# Mutating an antibody against a bacterial HTH protein

The target was a bacterial DNA binding HTH domain-containing protein.

Target sequence: MQLRDQLERLIEDLVARGVRYEEALGEFEKRFIAHVLTRAGGNLGKAAELLGMHRNTLSRKIAEHRLRRP

Starting antibody Fv, numbered sequentially along each chain: VH: EVQLVESGGGLVQPGGSLRLSCAASGFTISDFFIHWVRQAPGKGLEWVASIWSSVDVPSYADSVKGRFTISADTSKNTAYLQMNSLRAEDTAVYYCARSELSDGPGGTFFDYWGQGTLVTVSS VL: DIQMTQSPSSLSASVGDRVTITCRASQSISSYLAWYQQKPGKAPKLLIYSASSLQSGVPSRFSGSRSGTDFTLTISSLQPEDFATYYCQQNYEVPFTFGQGTKVEIK

The predicted pose of the binder on its target:
């Protein structure tokens, strides 16, 4: 099954269940960041590079998603 | 005092299943990565699996993918390793260890380890 | 996967000797390297993180250094409690890999 088909099925399910748009985007971003950080051994600099964002941006998103205790 | 205690090891036949537990005290596992590292008798260390406990994001060594499942129950402050389809080459002492997110240039490190639990896979 | 080649596999030394163990990564891992000590029947213990930083509670006779992809653990004056097996580990990326170990024995 191609990634496009998998994504389409996910979106259909989210819409059918009435998941709010911002909640869906927030959870996706949180999970994507978490997976990249795990593959990068928890290193923020490497994870930021893999995500294509600045380290400061990644740190802010980590705090927003409560992926690390303040 | 930070402590990790493994349990659930034992003797099991090939193809069998076993679940290991890693009970944490002195810290909250949701703030850390939890790792399983194994050591076959007389051999070196081999990383098996990791989980970022707060978000339940696992990773696995190729040798165990599809057979082992790492999980965490933050309400019990405990991580688990479910081992299915066990093989003789899975025989090892299994350690759990922790690491934290790092802003530093050297990445993360396994600063505390449990005592290990022995898994023997034999006919 | 990143391979860690550790040398020597074993060595014999006397109390007071300076001991050097090396570990080579198959690609750049920056300073994402740790050194562990393991005594028989015990769990590994973290000695050095970030290639050269000494873990709290570890004696200052232990030190780590990096030159490119070559990493060195040095024990400046070997003590009786230092007879153990030593492992390097890269924590640059999954899968996290260990060197094969160096056993340090009494001469």
């Amino acid at each position: 099954m191609q990634l496009r088909d998998q994504l389409e099925r996910l979106i259909e399910d989210l819409v059918a269940r009435g998941v709010r748009y911002e909640e869906a985007l927030g959870e996706f971003e949180k999970r994507f960041i978490a997976h990249v950080l795990t593959r990068a051994g928890g290193n923020l600099g490497k994870a930021a590079e893999l995500l294509g964002m600045h380290r400061n941006t990644l740190s802010r998103k980590i705090a927003e998603h409560r992926l690390r205790r303040p | 005092e930070v402590q990790l205690v493994e349990s659930g090891g034992g003797l099991v036949q090939p193809g069998g299943s076993l679940r290991l537990s890693c009970a944490a005290s002195g810290f909250t596992i949701s703030d850390f990565f939890i790792h399983w590292v194994r050591q076959a008798p007389g051999k070196g260390l081999e990383w098996v699996a990791s989980i970022w406990s707060s978000v339940d994001v696992p990773s696995y060594a190729d040798s165990v993918k599809g057979r082992f499942t790492i999980s965490a129950d933050t309400s019990k402050n405990t991580a688990y390793l479910q081992m299915n389809s066990l093989r003789a080459e899975d025989t090892a002492v299994y350690y759990c260890a922790r690491s934290e997110l790092s802003d530093g240039p050297g990445g993360t490190f396994f600063d505390y380890w449990g005592q290990g639990t022995l898994v023997t896979v034999s006919s | 996967d990143i391979q860690m080649t550790q040398s020597p596999s074993s060595l014999s030394a006397s109390v007071g000797d300076r001991v050097t163990i090396t570990c080579r990564a198959s690609q750049s891992i920056s300073s994402y390297l740790a050194w562990y000590q393991q005594k028989p029947g015990k769990a590994p213990k973290l000695l050095i993180y970030s290639a050269s930083s000494l873990q709290s509670g570890v004696p200052s006779r232990f030190s780590g250094s990096r030159s490119g992809t070559d990493f060195t653990l040095t024990i400046s004056s070997l003590q009786p409690e230092d007879f153990a097996t030593y492992y390097c580990q890269q924590n640059y990326e999954v899968p996290f890999t260990f060197g094969q170990g160096t056993k340090v024995e009494i001469k």

Every structure and binding outcome here is a computed prediction, not a measurement.

## Round 1: heavy-chain V57→I/G104→S

Relative to the starting design, V57→I/G104→S strengthened the predicted interaction and became the baseline. In CDR-H2, isoleucine covered the same target residues as valine: A34, H35 and T38. In CDR-H3, glycine had grazed target N43, while serine made no lasting contact. The larger hydrophobe may have fitted the helix better, but neither mutation was tested alone.

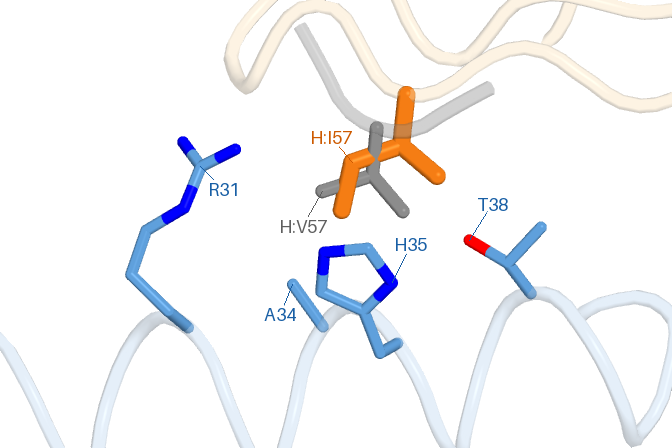
Heavy-chain V57→I, with the old side chain gray, the new one orange and target R31, A34, H35 and T38 blue. Only one of the repeated predictions is pictured each time, with dashes for its possible hydrogen bonds; the description keeps to bonds found in a majority of the models.

## Round 2: heavy-chain I57→Q/E100→H

Predicted affinity after I57→Q/E100→H fell sharply, and the complex could not be modelled reliably. Isoleucine had rested on target A34, H35 and T38, whereas CDR-H3's E100 only brushed target G42. Putting polar glutamine on that helical patch was a plausible cause, though histidine may have contributed.

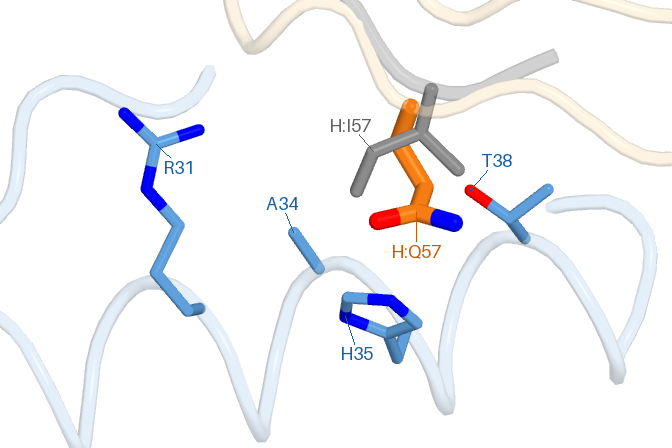
Heavy-chain I57→Q beside target A34, H35 and T38.

## Round 3: heavy-chain L101→Q

Modelled binding after L101→Q was far worse than the baseline's. This CDR-H3 leucine had nestled among target L37, G42, L44 and R68, with a backbone hydrogen bond to R68. Glutamine, similar in size but polar, gave no dependable pose, suggesting that the site needed a hydrophobe.

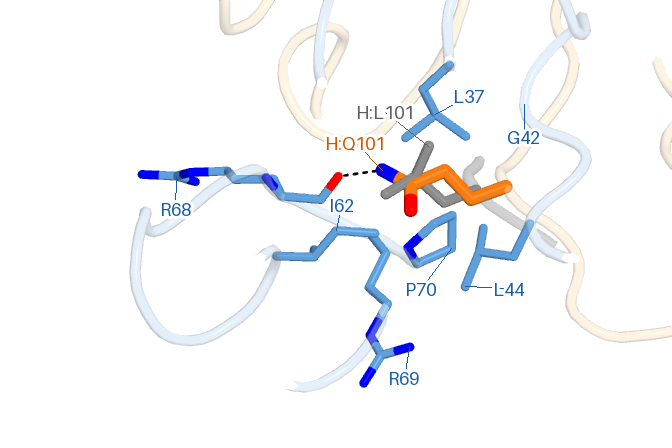
Heavy-chain L101→Q among target L37, G42, L44, I62 and R68.

## Round 4: heavy-chain D31→V

Relative to the baseline, D31→V made the predicted interaction stronger and was kept. In CDR-H1, aspartate had leaned only on target R69, while valine lay along L67, R68 and R69, probably suiting the leucine and the arginines' nonpolar stems. Target R69 also gained packing from heavy-chain F32 and a salt bridge with heavy-chain E100.

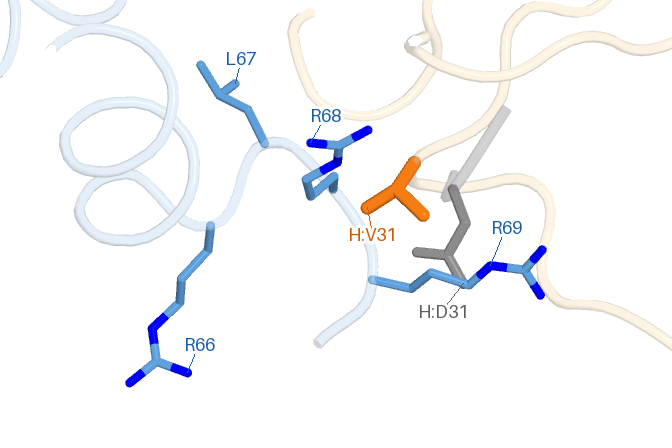
Heavy-chain D31→V beside target L67, R68 and R69.

## Round 5: heavy-chain L101→D

Computed affinity after L101→D was greatly reduced, with no trustworthy pose. Leucine's neighbors now included target I62 alongside L37 and L44. Burying a charged carboxylate in such oily surroundings would likely be costly.

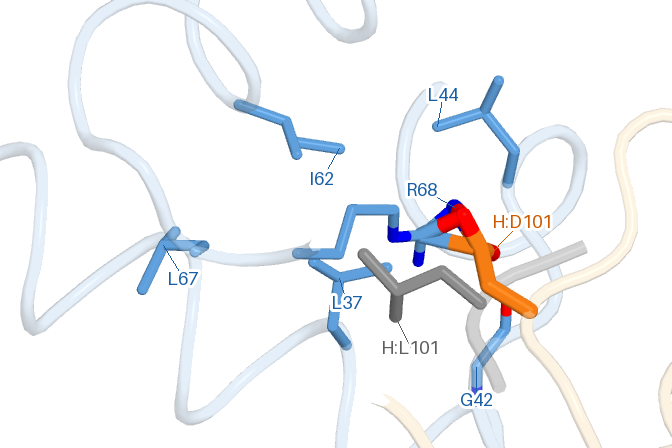
Heavy-chain L101→D among target L37, L44, I62 and R68.

## Round 6: heavy-chain V55→W / light-chain Y32→F

Predicted binding after V55→W/Y32→F fell far below the baseline's. CDR-H2's valine had touched target A34 and made a backbone hydrogen bond to R31, while CDR-L1's tyrosine lay against target N43. Tryptophan may have crowded the helix, but without a reliable structure, the lost tyrosine hydroxyl could not be ruled out.

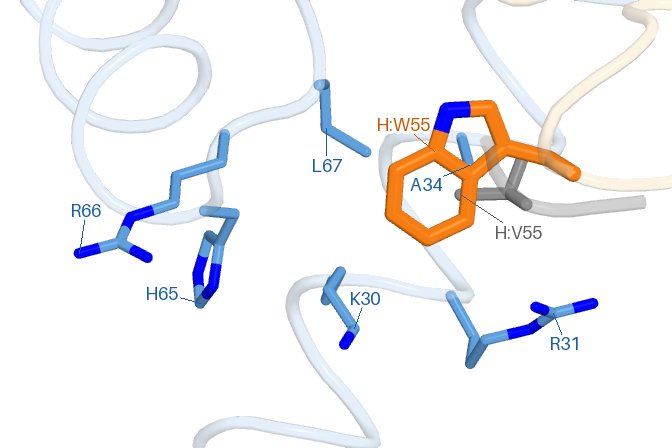
Heavy-chain V55→W near target K30, R31, A34 and L67.

## Round 7: heavy-chain V31→Q / light-chain V94→Y

Against the baseline, V31→Q/V94→Y weakened the modelled interaction. Glutamine touched target R69 and hydrogen-bonded to its backbone but gave up L67 and R68, and heavy-chain F32 lost its R69 contact. In CDR-L3, tyrosine traded a backbone hydrogen bond with target R39 for packing against T38. New hydrogen bonds to target N43 apparently did not compensate.

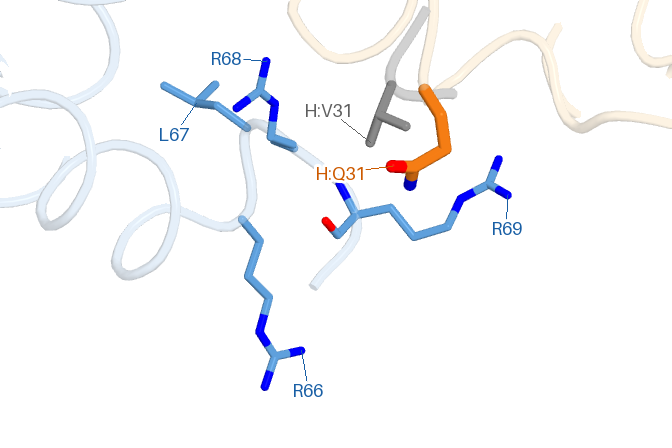
Heavy-chain V31→Q beside target L67, R68 and R69.

## Round 8: heavy-chain P105→D / light-chain E93→Y

Expected affinity after P105→D/E93→Y dropped steeply. In CDR-H3, aspartate formed a salt bridge with target R55 where proline had no stable contact. In CDR-L3, tyrosine settled against target R39, A40 and L50, giving up glutamate's salt bridge to K46. That bridge, or proline's rigidity, may have mattered more than the new contacts.

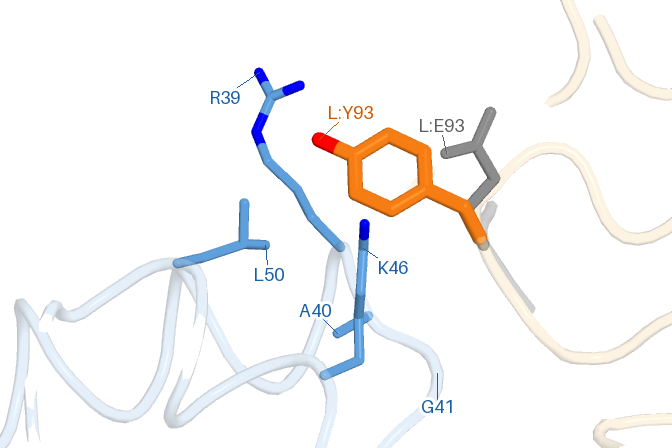
Light-chain E93→Y near target R39, A40, K46 and L50.

## Round 9: heavy-chain I57→K

Computed binding after I57→K was much poorer than the baseline's, and no convincing pose emerged. Charged, flexible lysine seemed ill suited to isoleucine's place on target A34, H35 and T38, consistent with the earlier glutamine result.

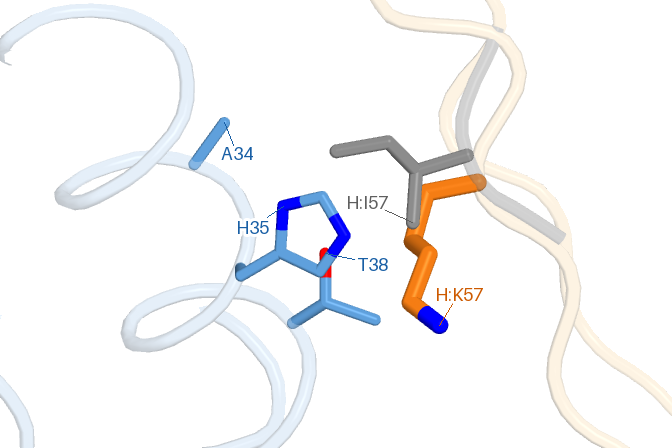
Heavy-chain I57→K beside target A34, H35 and T38.

## Round 10: heavy-chain L101→Y

Relative to the baseline, L101→Y made the predicted interaction far weaker and left the pose uncertain. The site lined by target L37, L44 and I62 perhaps could not accommodate a rigid ring and hydroxyl in place of leucine.

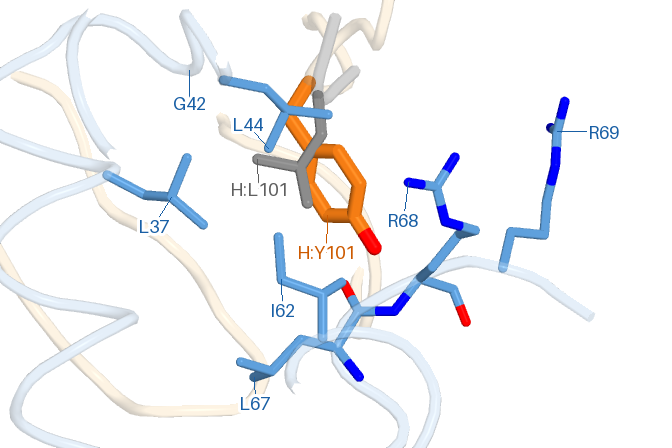
Heavy-chain L101→Y among target L37, L44, I62 and R68.

## Round 11: heavy-chain F32→Y/L101→E

Modelled affinity after F32→Y/L101→E was sharply reduced, with no reliable complex. Tyrosine merely added a hydroxyl to the CDR-H1 ring touching target R69. Glutamate, which brought charge to leucine's hydrophobic site, was the likelier cause given the aspartate result.

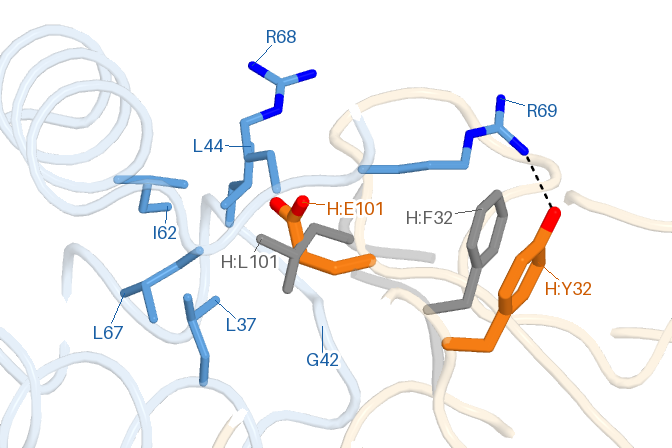
Heavy-chain F32→Y/L101→E with target L37, L44, I62, R68 and R69.

## Round 12: heavy-chain V31→S/F33→L

Predicted binding after V31→S/F33→L was far worse than the baseline's, and the antibody could not be placed confidently. Valine had covered target L67 through R69, and phenylalanine had rested on target G42. Shrinking both CDR-H1 side chains probably removed useful packing.

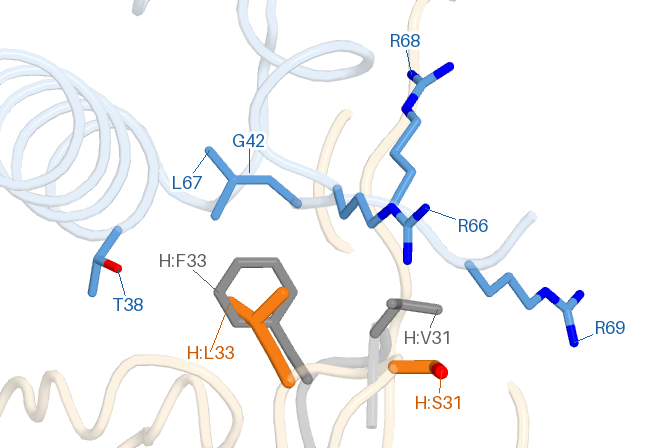
Heavy-chain V31→S/F33→L with target T38, G42, L67, R68 and R69.

## Round 13: heavy-chain L101→W / light-chain Y92→R

Compared with the baseline, L101→W/Y92→R greatly weakened the computed interaction, leaving no credible pose. Tryptophan may have been too bulky for leucine's site. CDR-L3's tyrosine had met target K46 through packing and a backbone hydrogen bond, so arginine there also risked charge repulsion.

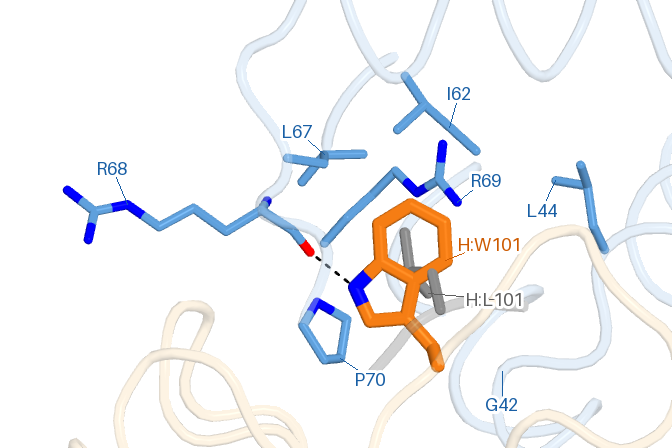
Heavy-chain L101→W near target G42, L44, I62 and R68.

## Round 14: heavy-chain F32→E / light-chain E93→Q

Predicted affinity after F32→E/E93→Q was much lower. The new heavy-chain glutamate replaced aromatic packing against target R69 with a salt bridge. On the light chain, the salt bridge to target K46 became a hydrogen bond, and Y92 lost its backbone bond to that lysine. The new charge pair seemingly could not offset these losses.

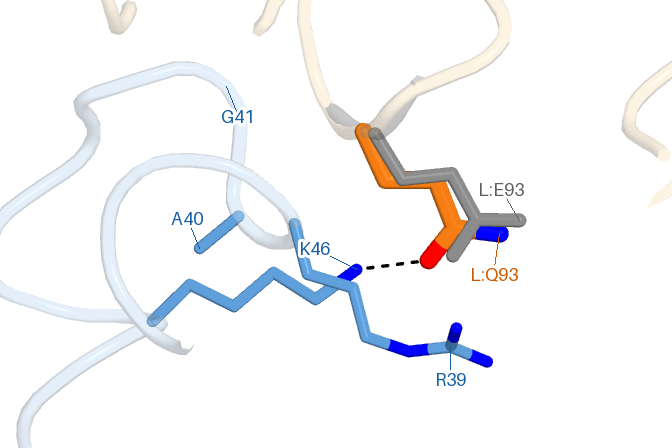
Light-chain E93→Q near target R39, A40, G41 and K46.

## Round 15: heavy-chain D103→T/G107→H

Modelled binding after D103→T/G107→H, both in CDR-H3, was far below the baseline's. Aspartate had made a salt bridge with target R68 and a backbone hydrogen bond to R55, while threonine only skimmed R68. Glycine had brushed target N43, and histidine found no steady partner. Heavy-chain L101 and S102 also lost contacts with target L44, suggesting that the loop had loosened.

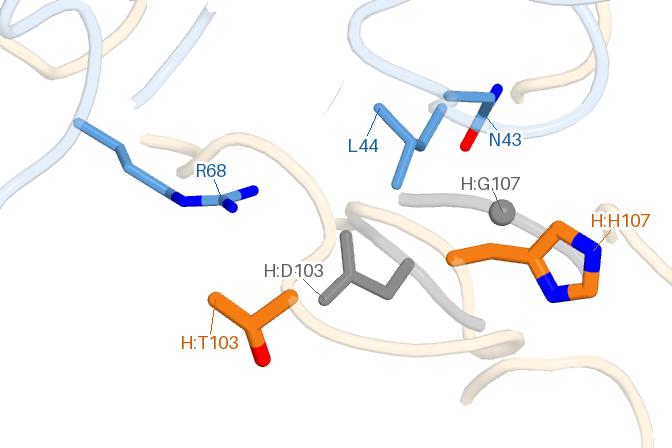
Heavy-chain D103→T/G107→H with target N43, L44 and R68.

## Round 16: heavy-chain W52→F / light-chain Y92→F

Relative to the baseline, W52→F/Y92→F strengthened the predicted interaction, and both mutations were carried forward. The smaller CDR-H2 ring still met target A34, L37 and L67, and heavy-chain F33 picked up target T38. Light-chain F92 stayed against target K46, though without the backbone hydrogen bond in this model. The rings may have fitted more comfortably, but their separate effects were unknown.

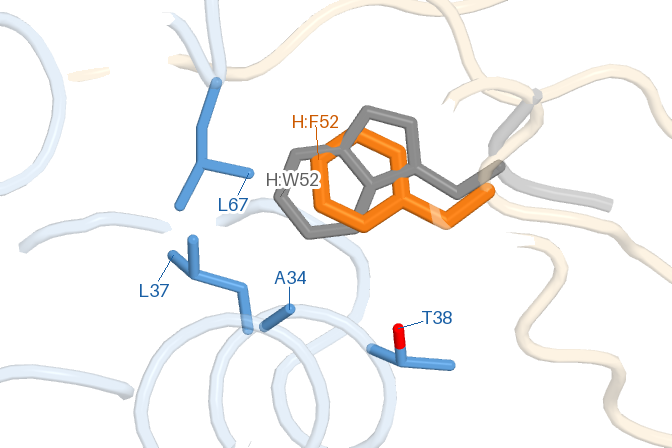
Heavy-chain W52→F beside target A34, L37, T38 and L67.

## Round 17: heavy-chain S54→D/T108→P

Computed affinity after S54→D/T108→P improved, and the pair was kept. Neither serine nor aspartate in CDR-H2 touched the target consistently, and proline in CDR-H3 dropped threonine's backbone hydrogen bond to target N43. That asparagine also lost a bond with light-chain N91 but gained bonds with heavy-chain S102 and S104 and light-chain Y32. Direct contacts did not explain the gain, which may have come from loop shape or longer-range attraction to the target's arginines.

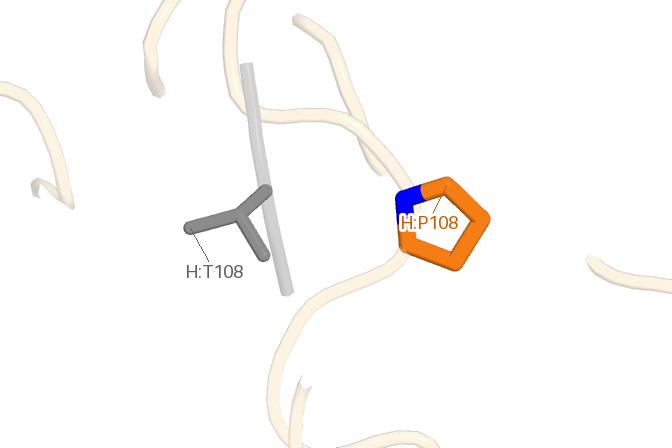
Heavy-chain T108→P, with the old binder laid onto the new pose and no target residue close enough to draw.

## The final design

The round 17 design was the best overall, with predicted binding far better than the start's. It carried heavy-chain D31→V/W52→F/S54→D/V57→I/G104→S/T108→P and light-chain Y92→F.

Final sequence: VH: EVQLVESGGGLVQPGGSLRLSCAASGFTISVFFIHWVRQAPGKGLEWVASIFSDVDIPSYADSVKGRFTISADTSKNTAYLQMNSLRAEDTAVYYCARSELSDSPGGPFFDYWGQGTLVTVSS VL: DIQMTQSPSSLSASVGDRVTITCRASQSISSYLAWYQQKPGKAPKLLIYSASSLQSGVPSRFSGSRSGTDFTLTISSLQPEDFATYYCQQNFEVPFTFGQGTKVEIK

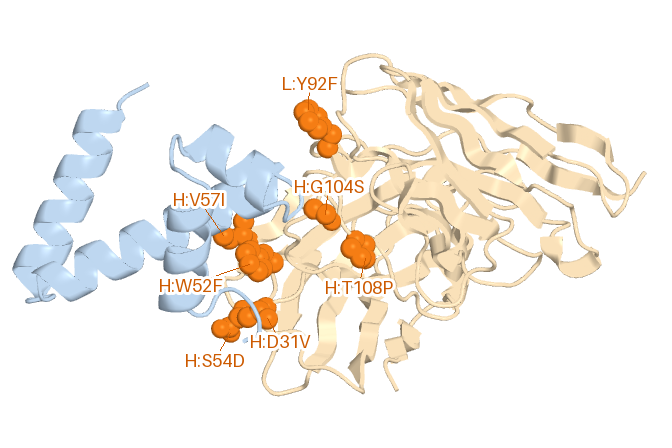
The final complex, with the target pale blue, the binder pale orange and side chains that differ from the start as orange spheres.

## What this target wants

The predictions favored well-fitted hydrophobes on the heavy chain. Clearest was L101, against target L37, L44 and I62, where every polar, acidic or aromatic replacement tried fared far worse. They also favored V31 along target L67 to R69 and, on evidence from paired mutations, I57 on the helix at target A34 to T38 and phenylalanines at heavy-chain 32, 33 and 52 and light-chain 92.

Around that core, the favored designs kept heavy-chain S102's backbone bonds to target G42 and L44, and the acidic heavy-chain E100 and D103 facing target R69 and R68. They kept light-chain E93 too, although its salt bridge to target K46 was absent from the final model.

The predictions argued against polar or charged side chains at heavy-chain 31, 57 and 101, against large rings at 101 and possibly 55, and against trading established contacts for a new salt bridge.